# Mutating a minibinder against a Burkholderia helix-turn-helix protein

The target is a helix-turn-helix domain-containing protein from Burkholderia.

Target sequence: MNLIETAVAHAGGLTQFTKALNERISRPLTYQAVKKWIERGRLPRTEWTGETHYADAIENLTGGRVLRADLMRIDVSAANATEGGSLK

Starting binder sequence: SLPKKPGESADDYIIRILDAFFDGKLTRKEIRAAVEFMRKVIKEKEEKGIKGKLTVENIEFIAASMEEALAS

Folding the sequences together gives this model.
Amino acid sequence: MNLIETAVAHAGGLTQFTKALNERISRPLTYQAVKKWIERGRLPRTEWTGETHYADAIENLTGGRVLRADLMRIDVSAANATEGGSLK
Amino acid sequence: SLPKKPGESADDYIIRILDAFFDGKLTRKEIRAAVEFMRKVIKEKEEKGIKGKLTVENIEFIAASMEEALAS
Repeated sequence: MNLIETAVAHAGGLTQFTKALNERISRPLTYQAVKKWIERGRLPRTEWTGETHYADAIENLTGGRVLRADLMRIDVSAANATEGGSLK
Repeated sequence: SLPKKPGESADDYIIRILDAFFDGKLTRKEIRAAVEFMRKVIKEKEEKGIKGKLTVENIEFIAASMEEALAS
């Protein structure tokens, strides 16, 4: 279970999480966007470019149980390890 | 490899690097090279006051994130 799934579970599910998140960000998003984050196990690129601040909002809504620093950590080993004979 | 395009801004190139990084398309050597390029861009922006899509802080965070991923 990745950290985004942990945050969603803490909030009581996708709908409750999305609602809580939208209360803390300027442009509301759909639960489909959150589903994509869960599938990828990471926040969107815009978090690293400074365009969005979802990691801060998630830390806040979880009361510090899921930390921004941990959400922003990328596991290259997992991405590279998915391919027995892969180009990736 | 992921070479910079003719006429492409440093900021646009960094964004393409970041996308390739997330997609698992960069080798560890390419990631190291990207971090070094980003450090050079940071230095240039600080010295010359160059502005663009990415702030120095944005690029520092991207570089640190990619470097941390190499260490893991």

All structures and effects on binding described here are computer predictions, not measurements.

## Binder helices 1 and 3 around the target's R45 and W48

Problem: With the starting binder as the reference, what does I62→F in helix 3 do?

Solution: Predicted affinity decreases sharply. The binder's I62 rests against the target's W48, whereas the mutant cannot be placed on the target with confidence. A rigid phenyl ring may be too bulky for the space beside that tryptophan. The reference keeps I62.

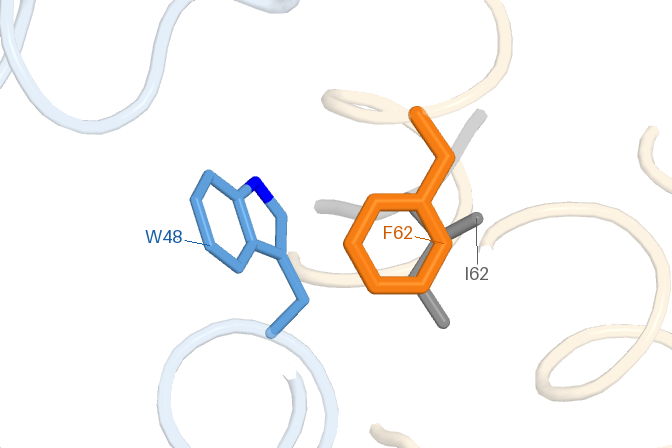
I62→F beside the target's W48, with the old side chain in gray, the new one in orange and target residues in blue. Each close-up shows one of several predicted models, with close polar atoms joined by dashes; some don't hold up in repeat predictions, and the text doesn't count them.

Problem: How does the binder fare with L18→S + E68→D, in helices 1 and 3?

Solution: It ranks far lower and is set aside. In the reference, L18 lies against the target's R45, and E68 forms a salt bridge with the target's R73. No reliable binding mode emerges for the mutant. Both new side chains are shorter and may fall short of their arginines, but their effects cannot be separated.

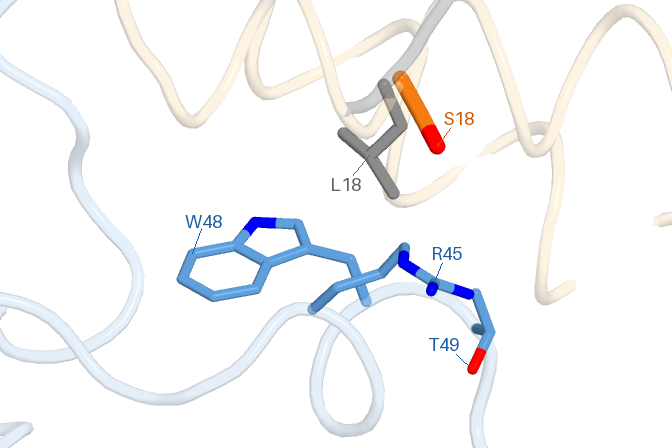
L18→S, overlaid on the reference pose, with the target's R45, W48 and T49.

Problem: What follows from F22→H + S65→N, at two binder positions facing the target's W48?

Solution: Predicted affinity increases, and this mutant becomes the reference. The binder's F22 lies against the target's R42, R45, W48 and I74. H22 instead touches R42, P44 and W48, hydrogen bonds to the backbone of the target's L43, and bonds to R42 through its own backbone. At binder position 65, serine's hydrogen bond to W48 gives way to an asparagine that touches W48 and bonds to its backbone.

The whole binder shifts as well. Its L26 gains a backbone hydrogen bond with the target's S77, and its R28 and I31 reach the target's V76. Meanwhile its I15 leaves the target's R45, and its L54 and N58 draw away from the target's T49. Satisfying exposed backbone groups plausibly helps, though neither mutation can be credited alone.

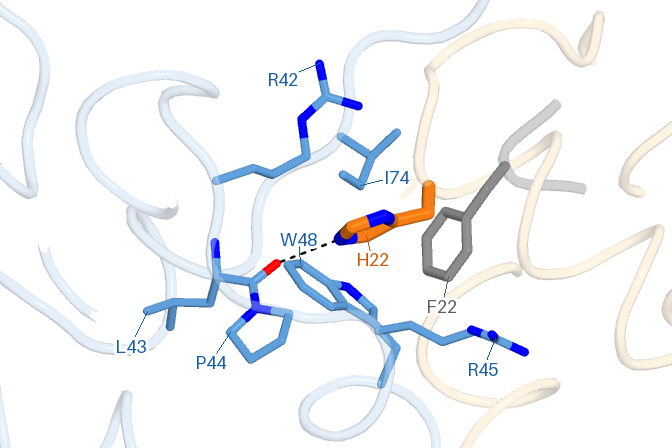
F22→H among the target's R42, L43, P44, R45, W48 and I74.

Problem: Where do the binder mutations H22→Q + N65→I leave the design?

Solution: Far lower in rank, so H22 and N65 stay. Both hydrogen bond to the target's backbone, at L43 and W48 respectively, and without them the placement becomes uncertain. Isoleucine has no side-chain hydrogen bonding group, and glutamine lacks histidine's flat ring. Either difference could matter.

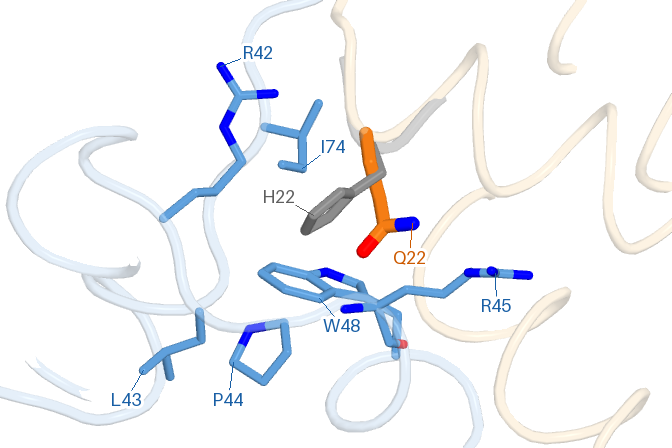
H22→Q, superimposed on the reference pose, near the target's R42, L43, P44 and W48.

## The binder's surface facing the target's R45 and I74 to S77

Problem: What is the effect of K25→H + A69→M, in a binder loop and helix 3?

Solution: Predicted affinity decreases greatly, and the reference stands. The binder's K25 only grazes the target's S77, as its A69 does the target's I74 and V76, yet the mutant yields no dependable complex. Methionine may crowd a spot that fits alanine, but such faint contacts explain little.

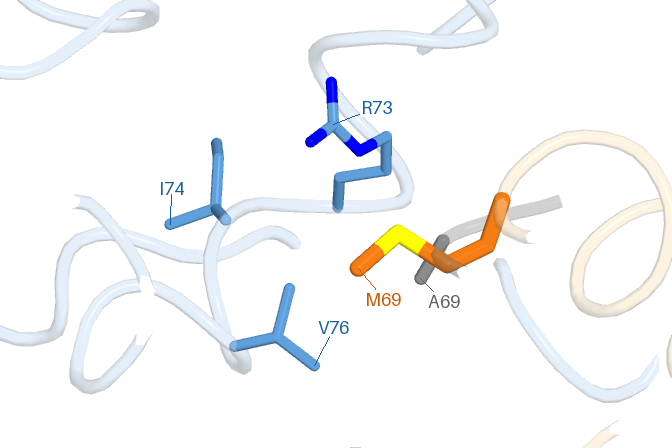
A69→M near the target's R73, I74 and V76.

Problem: How does D19→E + F21→Y in binder helix 1 compare with the reference?

Solution: It ranks much lower and is dropped. Locally little changes: binder residue 19 still pairs with the target's R45, and residue 21 still lies on the target's I74. Elsewhere the binder's N58 regains the target's T49, but its L26 and N65 lose their hydrogen bonds to the target's backbone and its R28 leaves the target's V76. The slightly longer side chains may nudge the binder out of alignment.

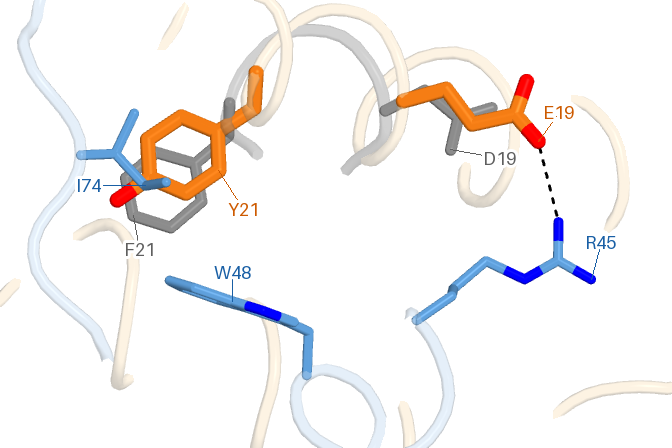
D19→E + F21→Y with the target's R45, W48 and I74.

## Binder helix 3 at the target's T49 and G50

Problem: What happens when F61→Q replaces an aromatic ring on the binder with an amide?

Solution: The mutant ranks higher and takes over as the reference. F61 touches the target's W48, T49 and G50, while Q61 keeps only T49 and G50. The binder's neighboring I62 gains a backbone-to-backbone hydrogen bond with W48. Removing the ring may let the helix settle closer, and an amide probably suits this fairly polar patch.

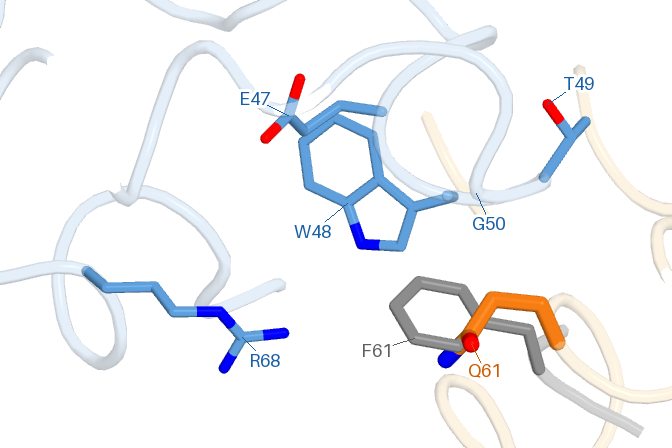
F61→Q with the target's E47, W48, T49, G50 and R68.

Problem: Q61→N shortens that binder side chain by one carbon. What is the result?

Solution: Predicted affinity is about the same, and Q61 is retained. N61 also touches the target's T49 and G50, adding a hydrogen bond to the T49 backbone. The binder's L18 gains the target's W48, its H22 loses the target's P44, and its R28 replaces its T27 against the target's N80. Either amide length appears acceptable.

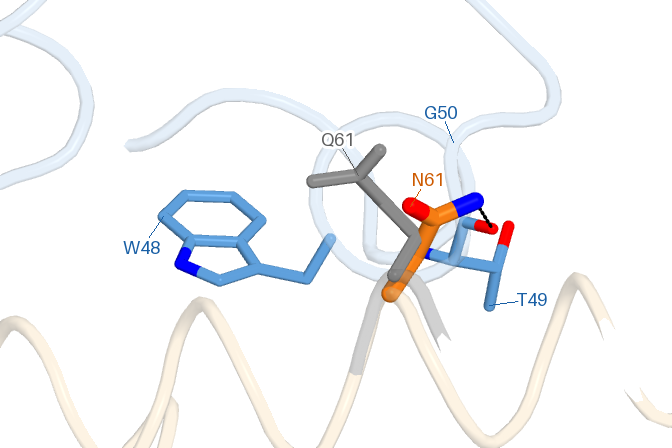
Q61→N beside the target's W48, T49 and G50.

## Binder helices 2 and 3 and the loop after helix 1

Problem: How does the design respond to E30→D in binder helix 2?

Solution: It ranks far lower, so E30 remains. Neither residue makes a lasting contact with the target, and the one contact lost is between the binder's H22 and the target's P44. That hardly explains so large a drop. Aspartate favors helices less than glutamate does, so an effect on the binder's own fold is possible.

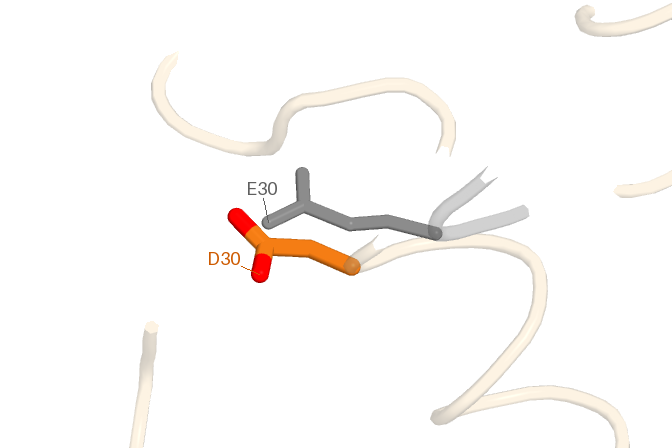
E30→D, with no target residue near enough to be drawn.

Problem: What comes of combining the binder mutations K25→H + N65→I?

Solution: A large decrease in predicted affinity leaves the reference unchanged. The binder's K25 merely brushes the target's S77 and N80, while its N65 touches the target's W48 and bonds to its backbone. The mutant finds no convincing position. Losing that bond is a plausible cause, but each mutation also appears in another low-ranking pair and neither is tested alone.

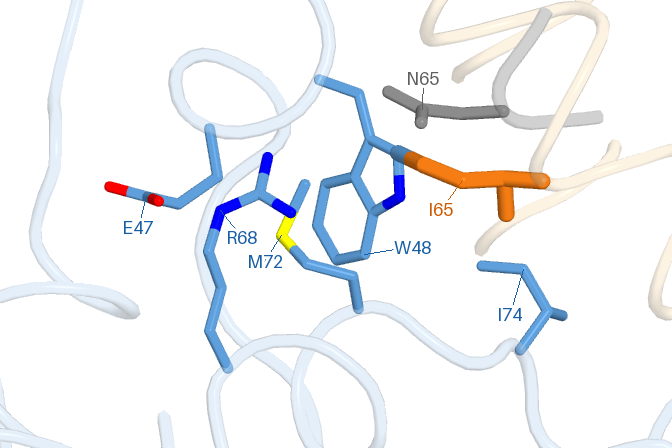
N65→I among the target's E47, W48, R68, M72 and I74.

Problem: Q61→E trades the binder's amide for an acid of similar shape. How does it rank?

Solution: Far lower, and Q61 stays. Glutamine sits against the target's T49 and G50, but with glutamate the complex is no longer reliably modelled. The target's E47 and E51 are nearby, so charge repulsion is a reasonable inference, consistent with both neutral amides being accepted here.

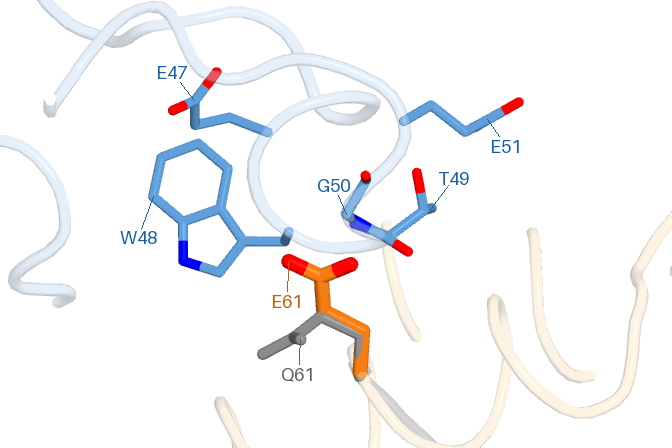
Q61→E, laid onto the reference pose, with the target's E47, W48, T49, G50 and E51.

## The flanks near the target's R40 and E51

Problem: What does D23→W in binder helix 1 do?

Solution: Predicted affinity decreases steeply, and the mutation is discarded. D23 forms a salt bridge with the target's R40, whereas W23 leans on the target's R42. The binder's D19 also loses its packing against the target's R45, and its T27 leaves the target's N80. Beside these arginines, a negative charge seems worth more than a large aromatic surface.

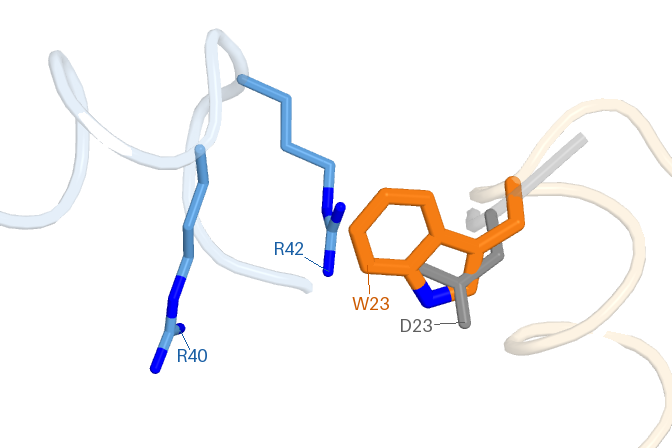
D23→W with the target's R40 and R42.

Problem: How does N58→A in binder helix 3 fare?

Solution: This mutant ranks much lower, so N58 is kept. Asparagine only skims the target's T49 and E51, and alanine actually settles against T49. The losses are distant: the binder's D23 gives up its salt bridge with the target's R40, while its H22 leaves the target's P44 and changes how it bonds to the target's R42. A small rocking of the binder could be responsible, since the local contacts offer no explanation.

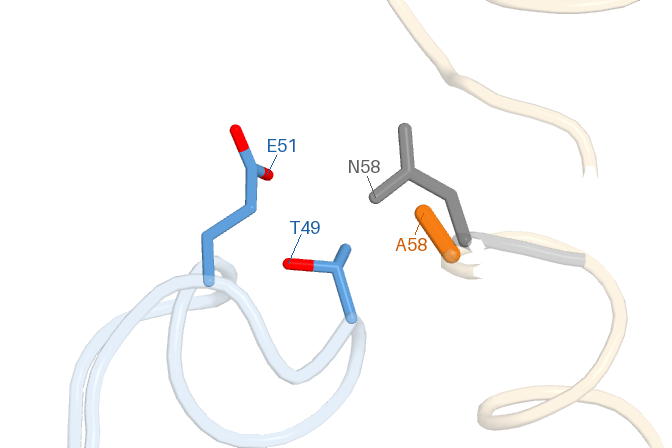
N58→A beside the target's T49 and E51.

## The binder helices across the target's R42 to T49 and C-terminal stretch

Problem: What is the outcome of H22→M + K29→R, in binder helices 1 and 2?

Solution: Predicted affinity increases, and both mutations enter the reference. M22 lies against the target's R42, R45 and W48, giving up histidine's contact with P44 and its hydrogen bonds to the target's R40, R42 and L43. The binder's K29 has no stable partner on the target, but R29 forms a salt bridge with the target's E83.

In addition, the binder's L18 gains the target's W48, and its R28 takes over from its T27 at the target's N80, adding a backbone hydrogen bond. Its D19 loses packing against R45, and its D23 loses the bridge to R40. Flexible nonpolar packing, the new charge pair or both may account for the gain.

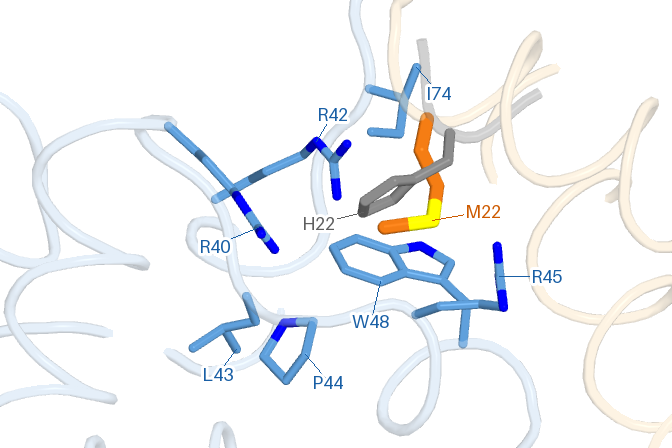
H22→M among the target's R40, R42, L43, P44, R45 and W48.

Problem: Where does the binder mutant L18→A + N58→D rank?

Solution: Far lower than the reference, which is retained. The binder's L18 covers the target's R45 and W48, and its N58 now touches the target's T49 and bonds to its backbone. The mutant has no trustworthy placement. Alanine removes nonpolar surface, and aspartate brings negative charge near the target's E51, so either could be at fault.

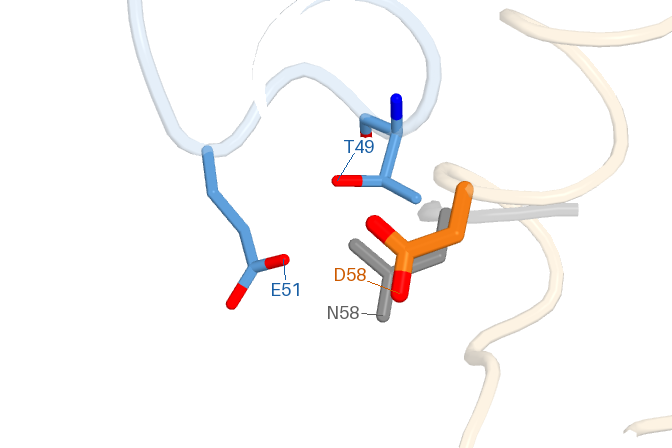
N58→D near the target's T49 and E51.

Problem: What do F21→V + M22→Y do to the binder?

Solution: Its predicted affinity decreases markedly, and neither is carried forward. The binder's F21 rests on the target's I74, which valine scarcely reaches. Y22 keeps methionine's contacts with the target's R42 and W48 and adds a hydrogen bond to W48, but loses R45. The binder's A69 gains I74, while its R28 lets go of the target's N80. The added contacts apparently do not repay the lost ones.

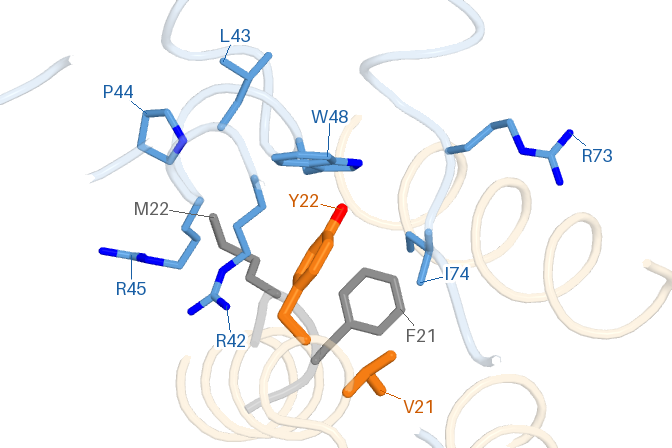
F21→V + M22→Y with the target's R42, R45, W48 and I74.

## The binder loop beside the target's I74 to N80

Problem: How does G24→A + I62→V, in the binder's loop and helix 3, compare?

Solution: It ranks about level, and the reference is unchanged. The binder's G24 lightly touches the target's I74, D75 and S77, and alanine still brushes I74 and D75. V62 meets the target's T49 as isoleucine does, although the binder's R28 loses its backbone hydrogen bond to the target's N80. Together, these small size changes seem tolerated.

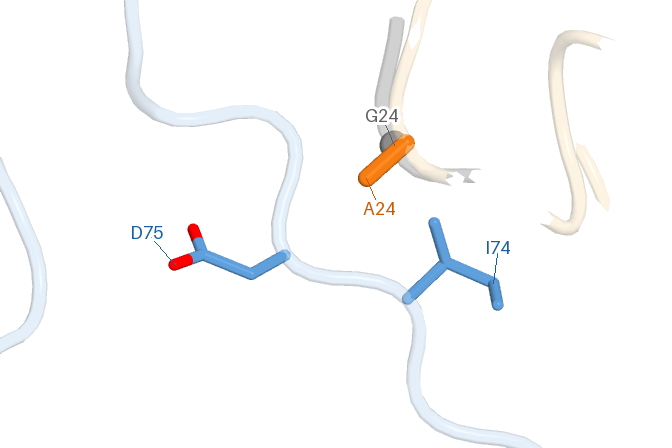
G24→A beside the target's I74 and D75.

Problem: What happens with T27→S in the same binder loop?

Solution: Predicted affinity hardly moves, and T27 stays. Threonine makes glancing contact with the target's V76, S77, A79 and N80, while serine sits against N80. The threonine methyl group appears to contribute little.

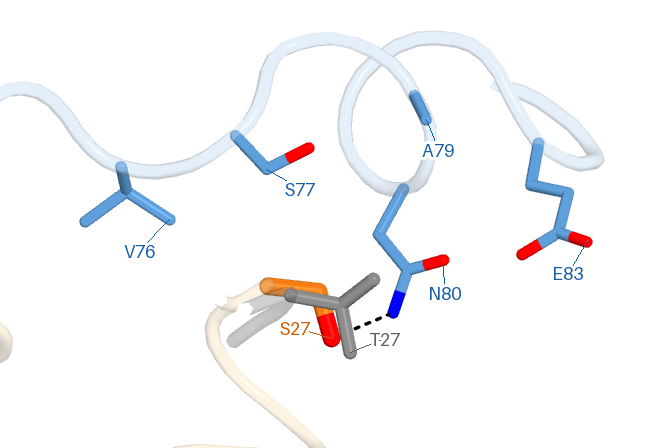
T27→S with the target's V76, S77, A79, N80 and E83.

## The whole interface

The best design carries F22→M + K29→R + F61→Q + S65→N and ranks far higher than the starting binder, with a confidently predicted interface.

Final binder sequence: SLPKKPGESADDYIIRILDAFMDGKLTRREIRAAVEFMRKVIKEKEEKGIKGKLTVENIEQIAANMEEALAS

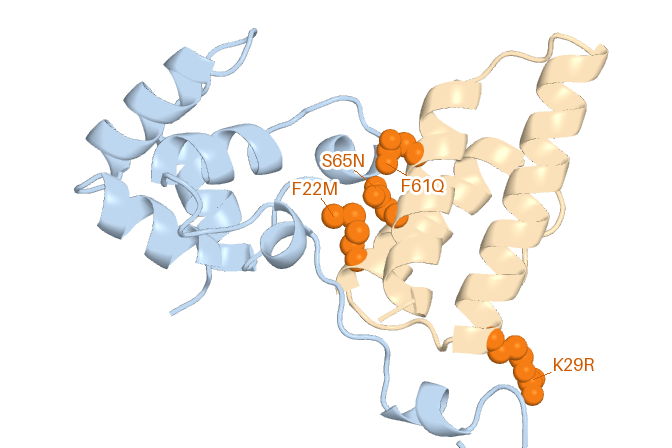
The final complex, with the target in pale blue, the binder in pale orange and side chains that differ from the start as orange spheres.

The predictions favor a binder that covers the target's R42, R45, W48 and I74 with sizeable nonpolar side chains, here L18, F21 and M22 on helix 1. Beside them, the binder's acidic D19 and D23 pair with the target's R45 and R42. Along the target's W48 to G50, neutral amides are favored at binder positions 58, 61 and 65, with a modest branched side chain at 62. Helix 2 extends the interface, with the binder's R28 and I31 on the target's V76, R28 also on the target's N80, and R29 paired with the target's E83. Support for binder positions 18, 19, 21, 22, 29 and 65 comes from paired mutations, so their individual shares are uncertain.

The predictions disfavor aromatic bulk at binder positions 23, 61 and 62, an acid at 61, and alanine at 58. They also disfavor aspartate at 30, even though that position has no steady contact with the target.